Edits to a helical minibinder against a GntR-type domain

The target is a bacterial HTH gntR-type domain-containing protein, and the binder is a 66-residue minibinder with three helices.

Target sequence: MKFDETKPIYLQIKEEIENAIISGALKEDEVIPSIRVLAQQYKLNPQTVSNAVSELLNEGYLYKKRGIGMFVQSGSKQKLKKRRSEEFRQKDLKKVILKSRSLGIERDDLIEIIDSLYLKEY

Starting binder: SPEEEEEIREIYRKGEEMVKDAELGLISPFEVYIYMATVEMYWGDNPEAMEILREIKRRLEEIAEQ

This is the structural model for those sequences.
Amino acid sequence: MKFDETKPIYLQIKEEIENAIISGALKEDEVIPSIRVLAQQYKLNPQTVSNAVSELLNEGYLYKKRGIGMFVQSGSKQKLKKRRSEEFRQKDLKKVILKSRSLGIERDDLIEIIDSLYLKEY
Amino acid sequence: SPEEEEEIREIYRKGEEMVKDAELGLISPFEVYIYMATVEMYWGDNPEAMEILREIKRRLEEIAEQ
Repeated sequence: MKFDETKPIYLQIKEEIENAIISGALKEDEVIPSIRVLAQQYKLNPQTVSNAVSELLNEGYLYKKRGIGMFVQSGSKQKLKKRRSEEFRQKDLKKVILKSRSLGIERDDLIEIIDSLYLKEY
Repeated sequence: SPEEEEEIREIYRKGEEMVKDAELGLISPFEVYIYMATVEMYWGDNPEAMEILREIKRRLEEIAEQ
């Protein structure tokens, strides 16, 4: 298992689908793989995948077309990017920066690291 | 066709970017598998596309072995 044991599995699956929308692996107004395909390929309980998809449907990031499947709602990439960026800033980024300070990493050293990583190509 | 060739190059480029990010731990391999399932839905009859997916799968399996 590659899932974080401190969180319900269905929330982690939901986040991975959100990540795929943000990255463009799932394109807006295109059909997504079915619940069965997703569950079978990753050996997940279909109900767990269904729970994740159901939340995304209820939140308006996905929509159904009768007899065809599920699609990414237009505008979802931008909305998710904004929401996930704000959550990351308030929780993870803040925590890491405060920890760096407690370990004695200077502000200018942090800025140098940021500049280096932002300029680096993969 | 020229349009198919361009789409195959984009599949390769996007796939390479995603696998590299997964190898670096920047994204989950699960996200890459979602991308692969999407490519297979549209391009499963194209041998070049399926070859790209085979290489992606091989690299993802190496990550799992680590």

The site spans the target helix carrying E16 to S23, the loops holding A25, L26 and V31 to P33, and the helix carrying L38, Q41 and Y42. The binder meets it mainly through helix 2. All structures and binding effects here come from prediction, so they are plausible estimates rather than measurements.

Each mutant is built on and compared with the template, meaning the best design so far. Edited residues always belong to the binder.

1. K20N and A37M. K20, in helix 1, has no steady target contact, while A37, in helix 2, packs against target P33. The mutant ranks about level with the template, and neither edit is kept. M37 extends to target Q41 and Y42 as well as P33, and binder T38 gains a hydrogen bond to the target A25 backbone. There seems to be room for a longer side chain here, but the added contacts bring no predicted gain.

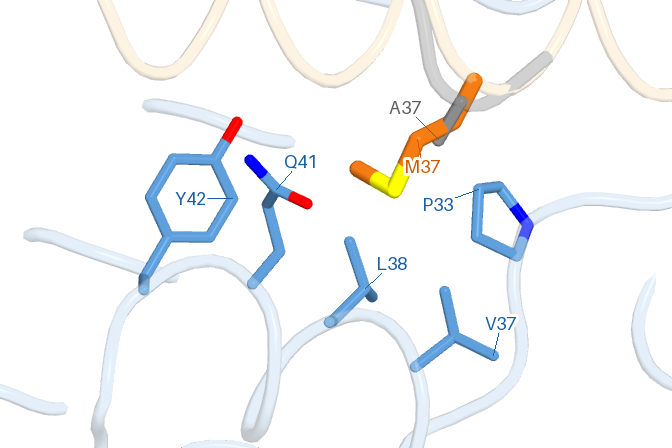
A37M beside target P33, Q41 and Y42, with the old side chain gray, the new one orange and target residues blue. Dashes in these pictures mark polar contacts in a single prediction; a bond that most other predictions lack is treated as absent in the text.

2. Y33A and A64D. Y33, in helix 2, lies against target Q41 and Y42, and A64, in helix 3, has no lasting contact. The pair is predicted to strengthen binding, and this mutant becomes the template. A33 still touches both target residues, while D64 stays clear of the target. A methyl group may let helix 2 sit more comfortably, though the contacts do not explain the gain or show which edit supplies it.

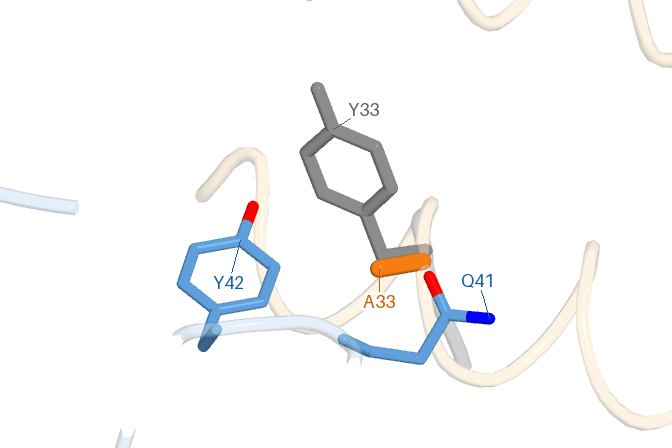
Y33A beside target Q41 and Y42.

3. Y35E and D64F. Y35, in helix 2, covers target A25, and D64 makes no steady contact. The mutant ranks far lower and is dropped. The model cannot place it reliably on the target. A charged glutamate is probably a poor cover for a small nonpolar side chain, although a phenylalanine left exposed on helix 3 could also be costly.

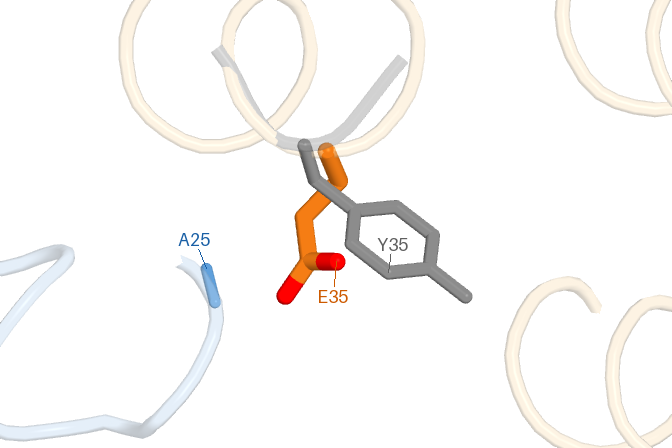
Y35E beside target A25.

4. S28Q and E31S. S28, in the loop before helix 2, hydrogen-bonds to target E16. E31 touches target N19 and A20 and hydrogen-bonds to S23, but also sits near the like charge of that E16. The predicted effect is negative, so the template stays. The binding arrangement becomes uncertain. Serine at 31 removes the repulsion but may be too small to cover N19 and A20, and glutamine may overreach the short bond made by S28.

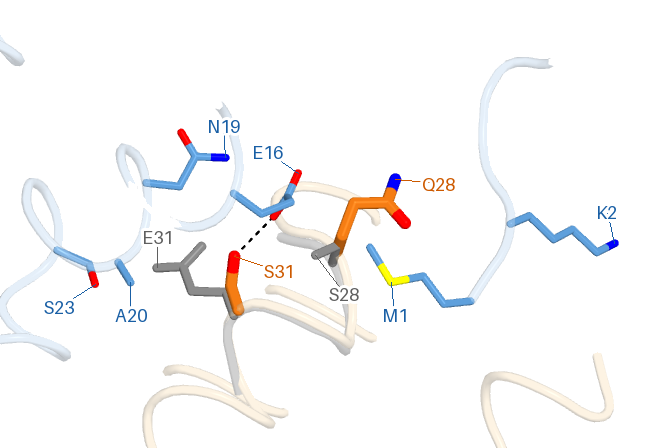
S28Q and E31S with target E16, N19, A20 and S23.

5. F30L and M41L. These residues sit toward opposite ends of the helix 2 binding face. F30 rests among target M1, I13, E16 and Y42, with a backbone hydrogen bond to that tyrosine, and M41 lies along target V31, I32 and P33. The mutant comes out far behind in the prediction and is discarded. No dependable complex emerges. Leucine keeps both positions hydrophobic, which suggests that shape matters at one or both.

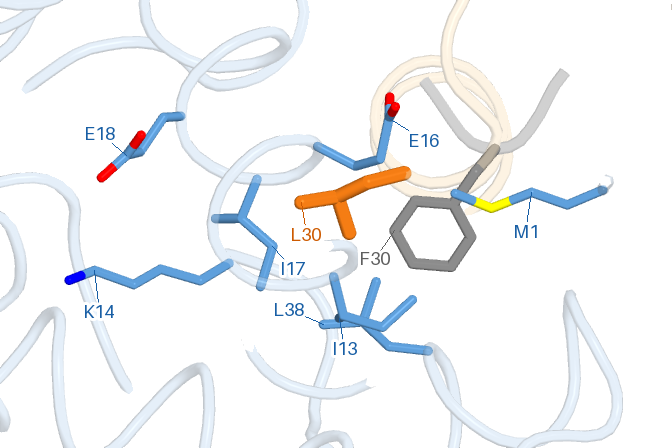
F30L laid onto the earlier design's pose, near target M1, I13, E16 and L38.

6. E16I and F30L. Binder E16, in helix 1, has no regular target contact, whereas F30 fills the space by target M1, I13, E16 and Y42. The calculation strongly disfavors the pair, and the template stands. Again the placement is unreliable. F30L is common to this mutant and the previous one, making loss of the ring the likelier cause, though it is not tested alone.

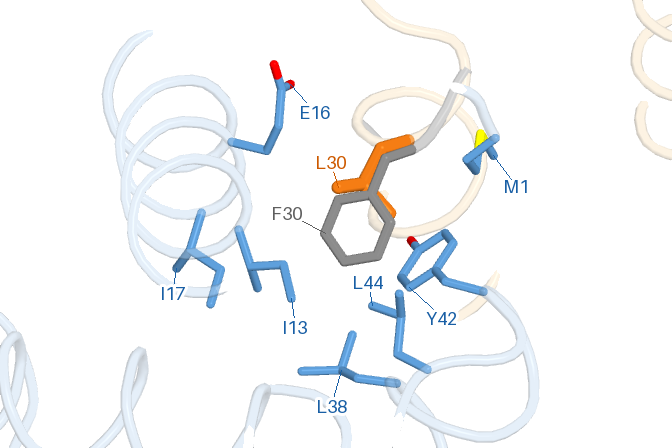
F30L among target M1, I13, E16, Y42 and L44.

7. L24I and M41V. L24, in helix 1, only grazes target Y122, and M41 contacts the target loop from V31 to P33. Binding is predicted to weaken sharply, so both edits are left behind. The mutant has no well-defined position on the target. Valine may fall short of a loop that methionine reaches, and both new residues branch at the beta carbon, which tends to suit helices less well.

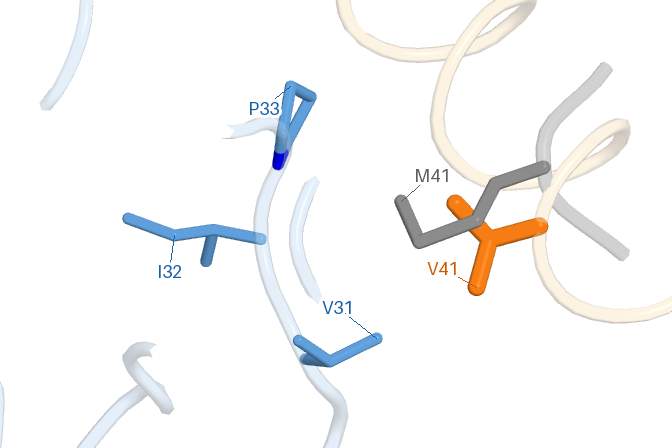
M41V beside target V31, I32 and P33.

8. A33K and I34N. A33 faces target Q41 and Y42, and its neighbor I34 sits in the nonpolar patch of target I17, A20 and L26. This mutant ranks much lower and is not kept. Its docking is too uncertain to give contacts. Asparagine would bury a polar amide with few obvious hydrogen-bond partners, and lysine adds length and charge close to the target helix.

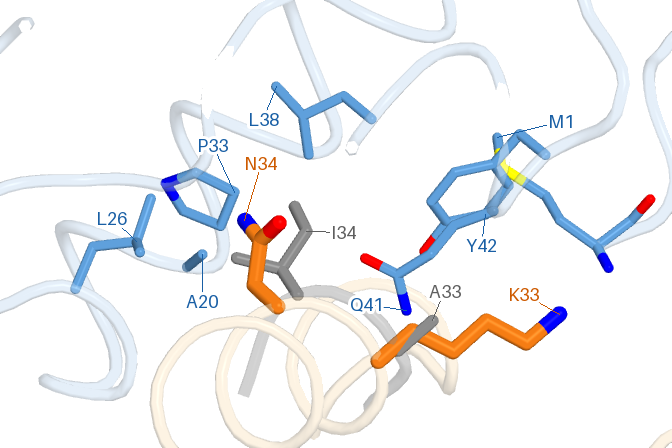
A33K and I34N with target A20, L26, Q41 and Y42.

9. F30W and Y35S. F30 lies among target M1, I13, E16 and Y42, while Y35 rests on target A25. The mutant comes out behind in the prediction, leaving the template in place. The model settles on no clear binding mode. Tryptophan stays aromatic but may be too wide for this space, and serine would leave A25 largely uncovered.

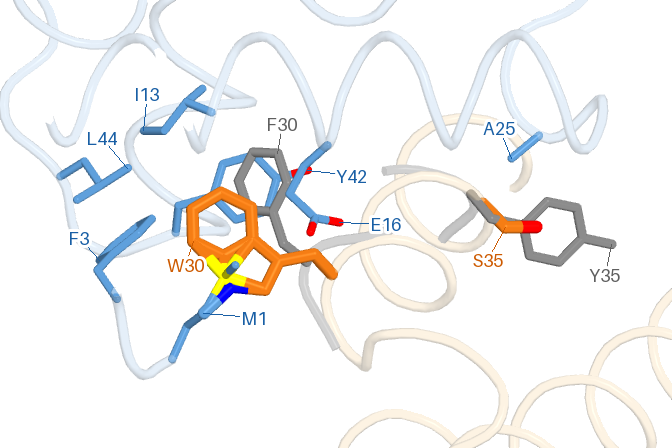
F30W and Y35S with target M1, I13, E16, A25 and Y42.

10. K14A and T38N. K14, in helix 1, hydrogen-bonds to the backbone of target S23, and T38, in helix 2, brushes target A25, L26 and P33. The predicted effect is strongly negative, and the edits are dropped. No trustworthy arrangement is found. Alanine cannot supply the lysine's bond at the end of the target helix, and asparagine puts a more polar group beside nonpolar residues. Either could account for the loss.

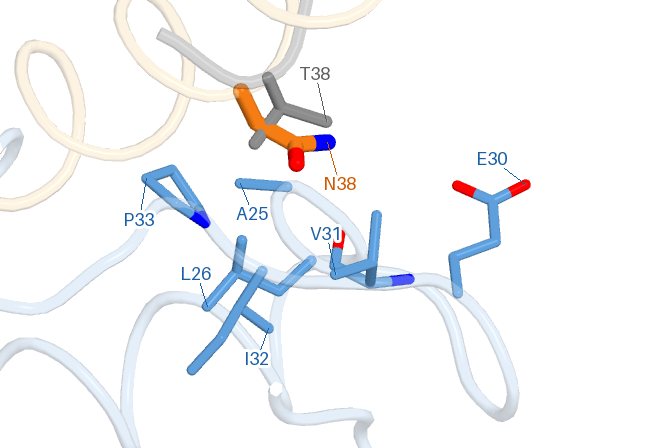
T38N near target A25, L26 and P33.

11. E31S and M41Y. E31 contacts target N19, A20 and S23 close to the charge of E16, and M41 packs along target V31 to P33. The pair is disfavored by the calculation and set aside. The complex is poorly defined. As in mutant 4, removing the charge with serine is not enough to lift the pair, and a rigid ring at 41 may follow the target loop less well than methionine.

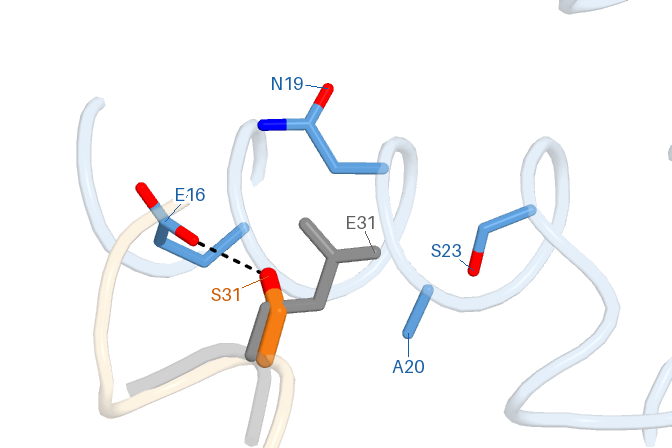
E31S beside target E16, N19, A20 and S23.

12. F30K and A33F. F30 is surrounded by target M1, I13, E16 and Y42, and A33 touches target Q41 and Y42. The mutant falls far behind in the prediction, so the template is unchanged. Its position on the target is unresolved. Lysine could in principle pair with target E16, but it gives up the ring's broad packing surface. F33 also restores bulk like that removed in mutant 2.

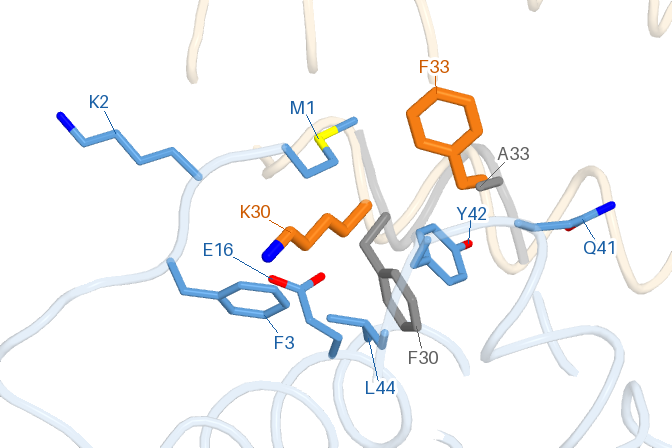
F30K and A33F with target M1, E16, Q41 and Y42.

13. S28Y and I34F. S28 bonds to target E16, and I34 fits against target I17, A20 and L26. These edits are predicted to weaken binding greatly and are not retained. The model gives no credible placement. Although phenylalanine is hydrophobic, it may be too large for the isoleucine's space, and tyrosine could crowd the binder's loop against the target.

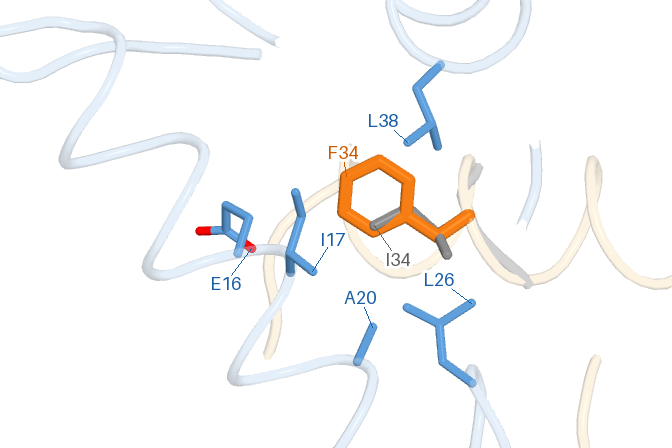
I34F laid onto the earlier design's pose, near target I17, A20, L26 and L38.

14. F30Y and E31V. F30 contacts target M1, I13, E16 and Y42, and E31 contacts target N19, A20 and S23 while lying near the charge of E16. The mutant ranks far higher and becomes the template. Y30 leaves target I13, packs with M1, E16, L38, Q41, Y42 and L44, and hydrogen-bonds to the L38 backbone. Binder V31 gives up the bond to target S23 and packs against E16, N19 and A20. Elsewhere, I34 reaches target L38, and D64 touches and hydrogen-bonds to target Y42. The hydroxyl probably anchors the ring, while valine removes the repulsion yet covers more nonpolar surface than serine could. Their separate shares are unknown.

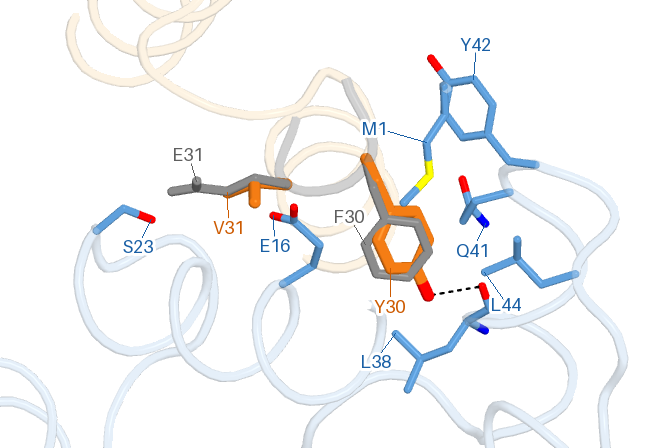
F30Y and E31V with target M1, E16, S23, L38, Q41, Y42 and L44.

15. A33V and I34H. A33 adjoins target Q41 and Y42, and I34 now rests on target A20, L26 and L38. The calculation puts this mutant far behind, and it is dropped. Its binding mode is indeterminate. Histidine brings a polar ring into a nonpolar patch, and all the replacements of I34 point toward a need for compact aliphatic packing. Each, however, comes with a second edit that may contribute.

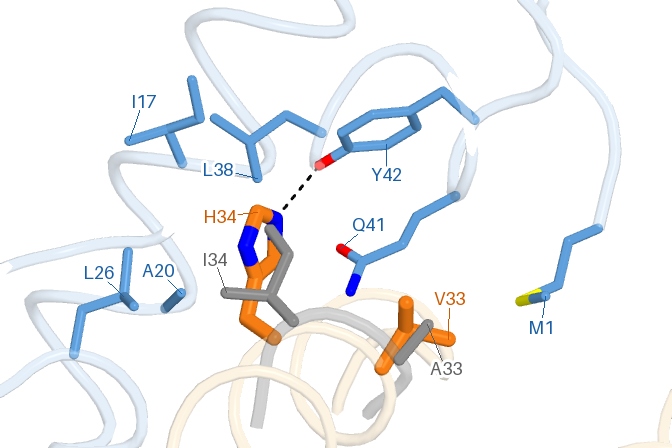
A33V and I34H with target A20, L26, L38, Q41 and Y42.

16. E7Q and S28G. E7, in helix 1, has no persistent target contact, and S28 now only skims target M1 and E16. The predicted effect is large and negative, so the template holds. The model loses a definite placement, which such light contacts hardly explain. Serine may help shape the start of helix 2, a role that glycine, glutamine and tyrosine could all fill less well.

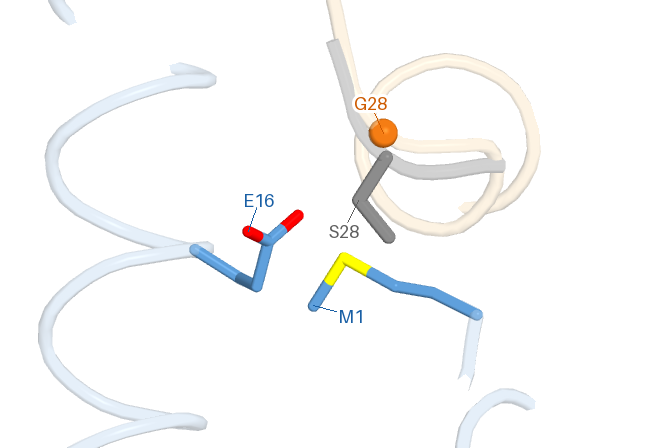
S28G near target M1 and E16.

17. V31F and M41L. Binder V31 packs against target E16, N19 and A20, and M41 against target I32 and P33. The mutant ranks far lower, and neither edit carries forward. No convincing complex forms in the prediction. Phenylalanine may be too bulky against the target helix, while M41L, also present in mutant 5, may fit the loop less well than an unbranched chain.

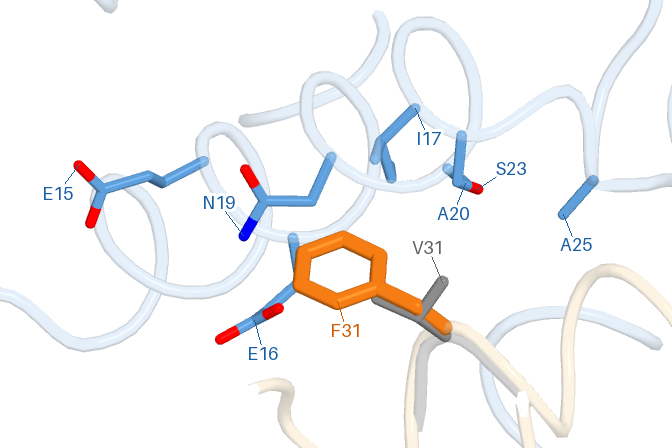
V31F laid onto the earlier design's pose, near target E16, N19, A20 and S23.

18. M18L and Y42R. M18, in helix 1, touches target A25. Binder Y42, in helix 2, packs against target V31 and hydrogen-bonds to its backbone. The mutant comes out ahead in the prediction and becomes the template. L18 keeps the A25 contact, while R42 loses the tyrosine's contacts and just brushes target E30. T38 now packs against target P33, but binder V31 parts from target E16, and A33 from target Y42. Arginine may benefit from the nearby negative charge, and leucine may steady helix 1, but the contacts offer no clear explanation.

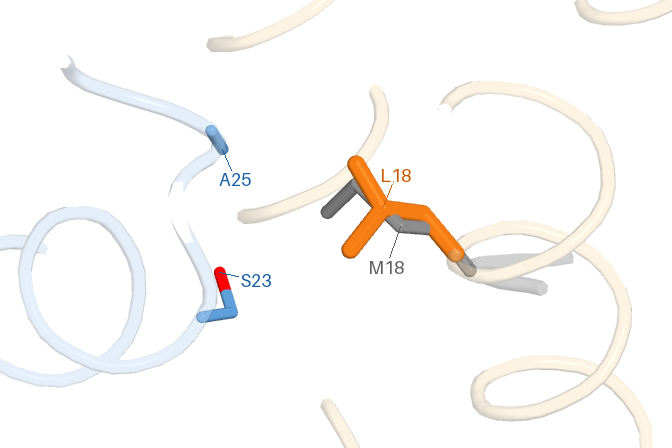
M18L beside target S23 and A25.

19. L18M and Y30L. L18 rests on target A25, and Y30 contacts target M1, E16, L38, Q41, Y42 and L44 and bonds to the L38 backbone. Binding is predicted to weaken markedly, and the template is kept. M18 still touches A25, but L30 retains only target M1 and Y42 and cannot make the hydrogen bond. Binder P29 and D64 lose target Y42, while binder L26 picks up target Y122. The lost ring and hydroxyl are the likely main cause, although the reversion at 18 may add to it.

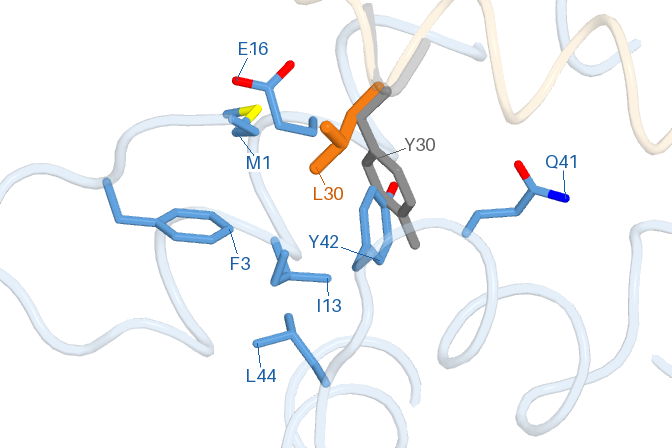
Y30L with target M1, E16, Q41, Y42 and L44.

The best design overall is mutant 18, carrying M18L, F30Y, E31V, Y33A, Y42R and A64D. It ranks far higher than the start, and its interface is predicted with confidence.

Final binder: SPEEEEEIREIYRKGEELVKDAELGLISPYVVAIYMATVEMRWGDNPEAMEILREIKRRLEEIDEQ

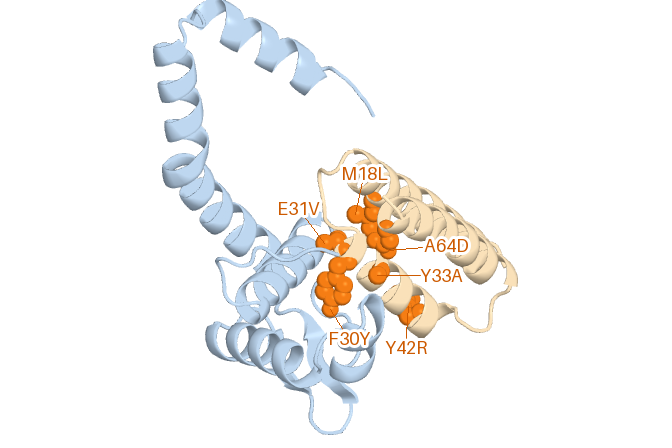
The final complex, with the target pale blue, the binder pale orange and side chains that differ from the start as orange spheres.

Because edits come in pairs, what this target wants is inferred from patterns. The predictions favor an interface carried by binder helix 2. Position 30 suits tyrosine, with its ring among target M1, E16, Q41, Y42 and L44 and a hydrogen bond to the L38 backbone. Position 31 suits a small, uncharged hydrophobe such as valine against target N19 and A20. Isoleucine at 34 fills the patch of target A20, L26 and L38, and flexible methionine at 41 follows the target loop from V31 to P33.

Around these, the favored design has alanine at 33 facing target Q41, Y35 and L18 covering target A25, T38 on target P33, and serine at 28. K14 hydrogen-bonds to the target S23 backbone, D64 to target Y42, and arginine is accommodated at 42.

The predictions argue against leucine, lysine or tryptophan at 30, serine or phenylalanine at 31, polar or bulky residues at 34, and branched or aromatic residues at 41. They also caution against stripping the ring from 35 or placing a negative charge beside target E16.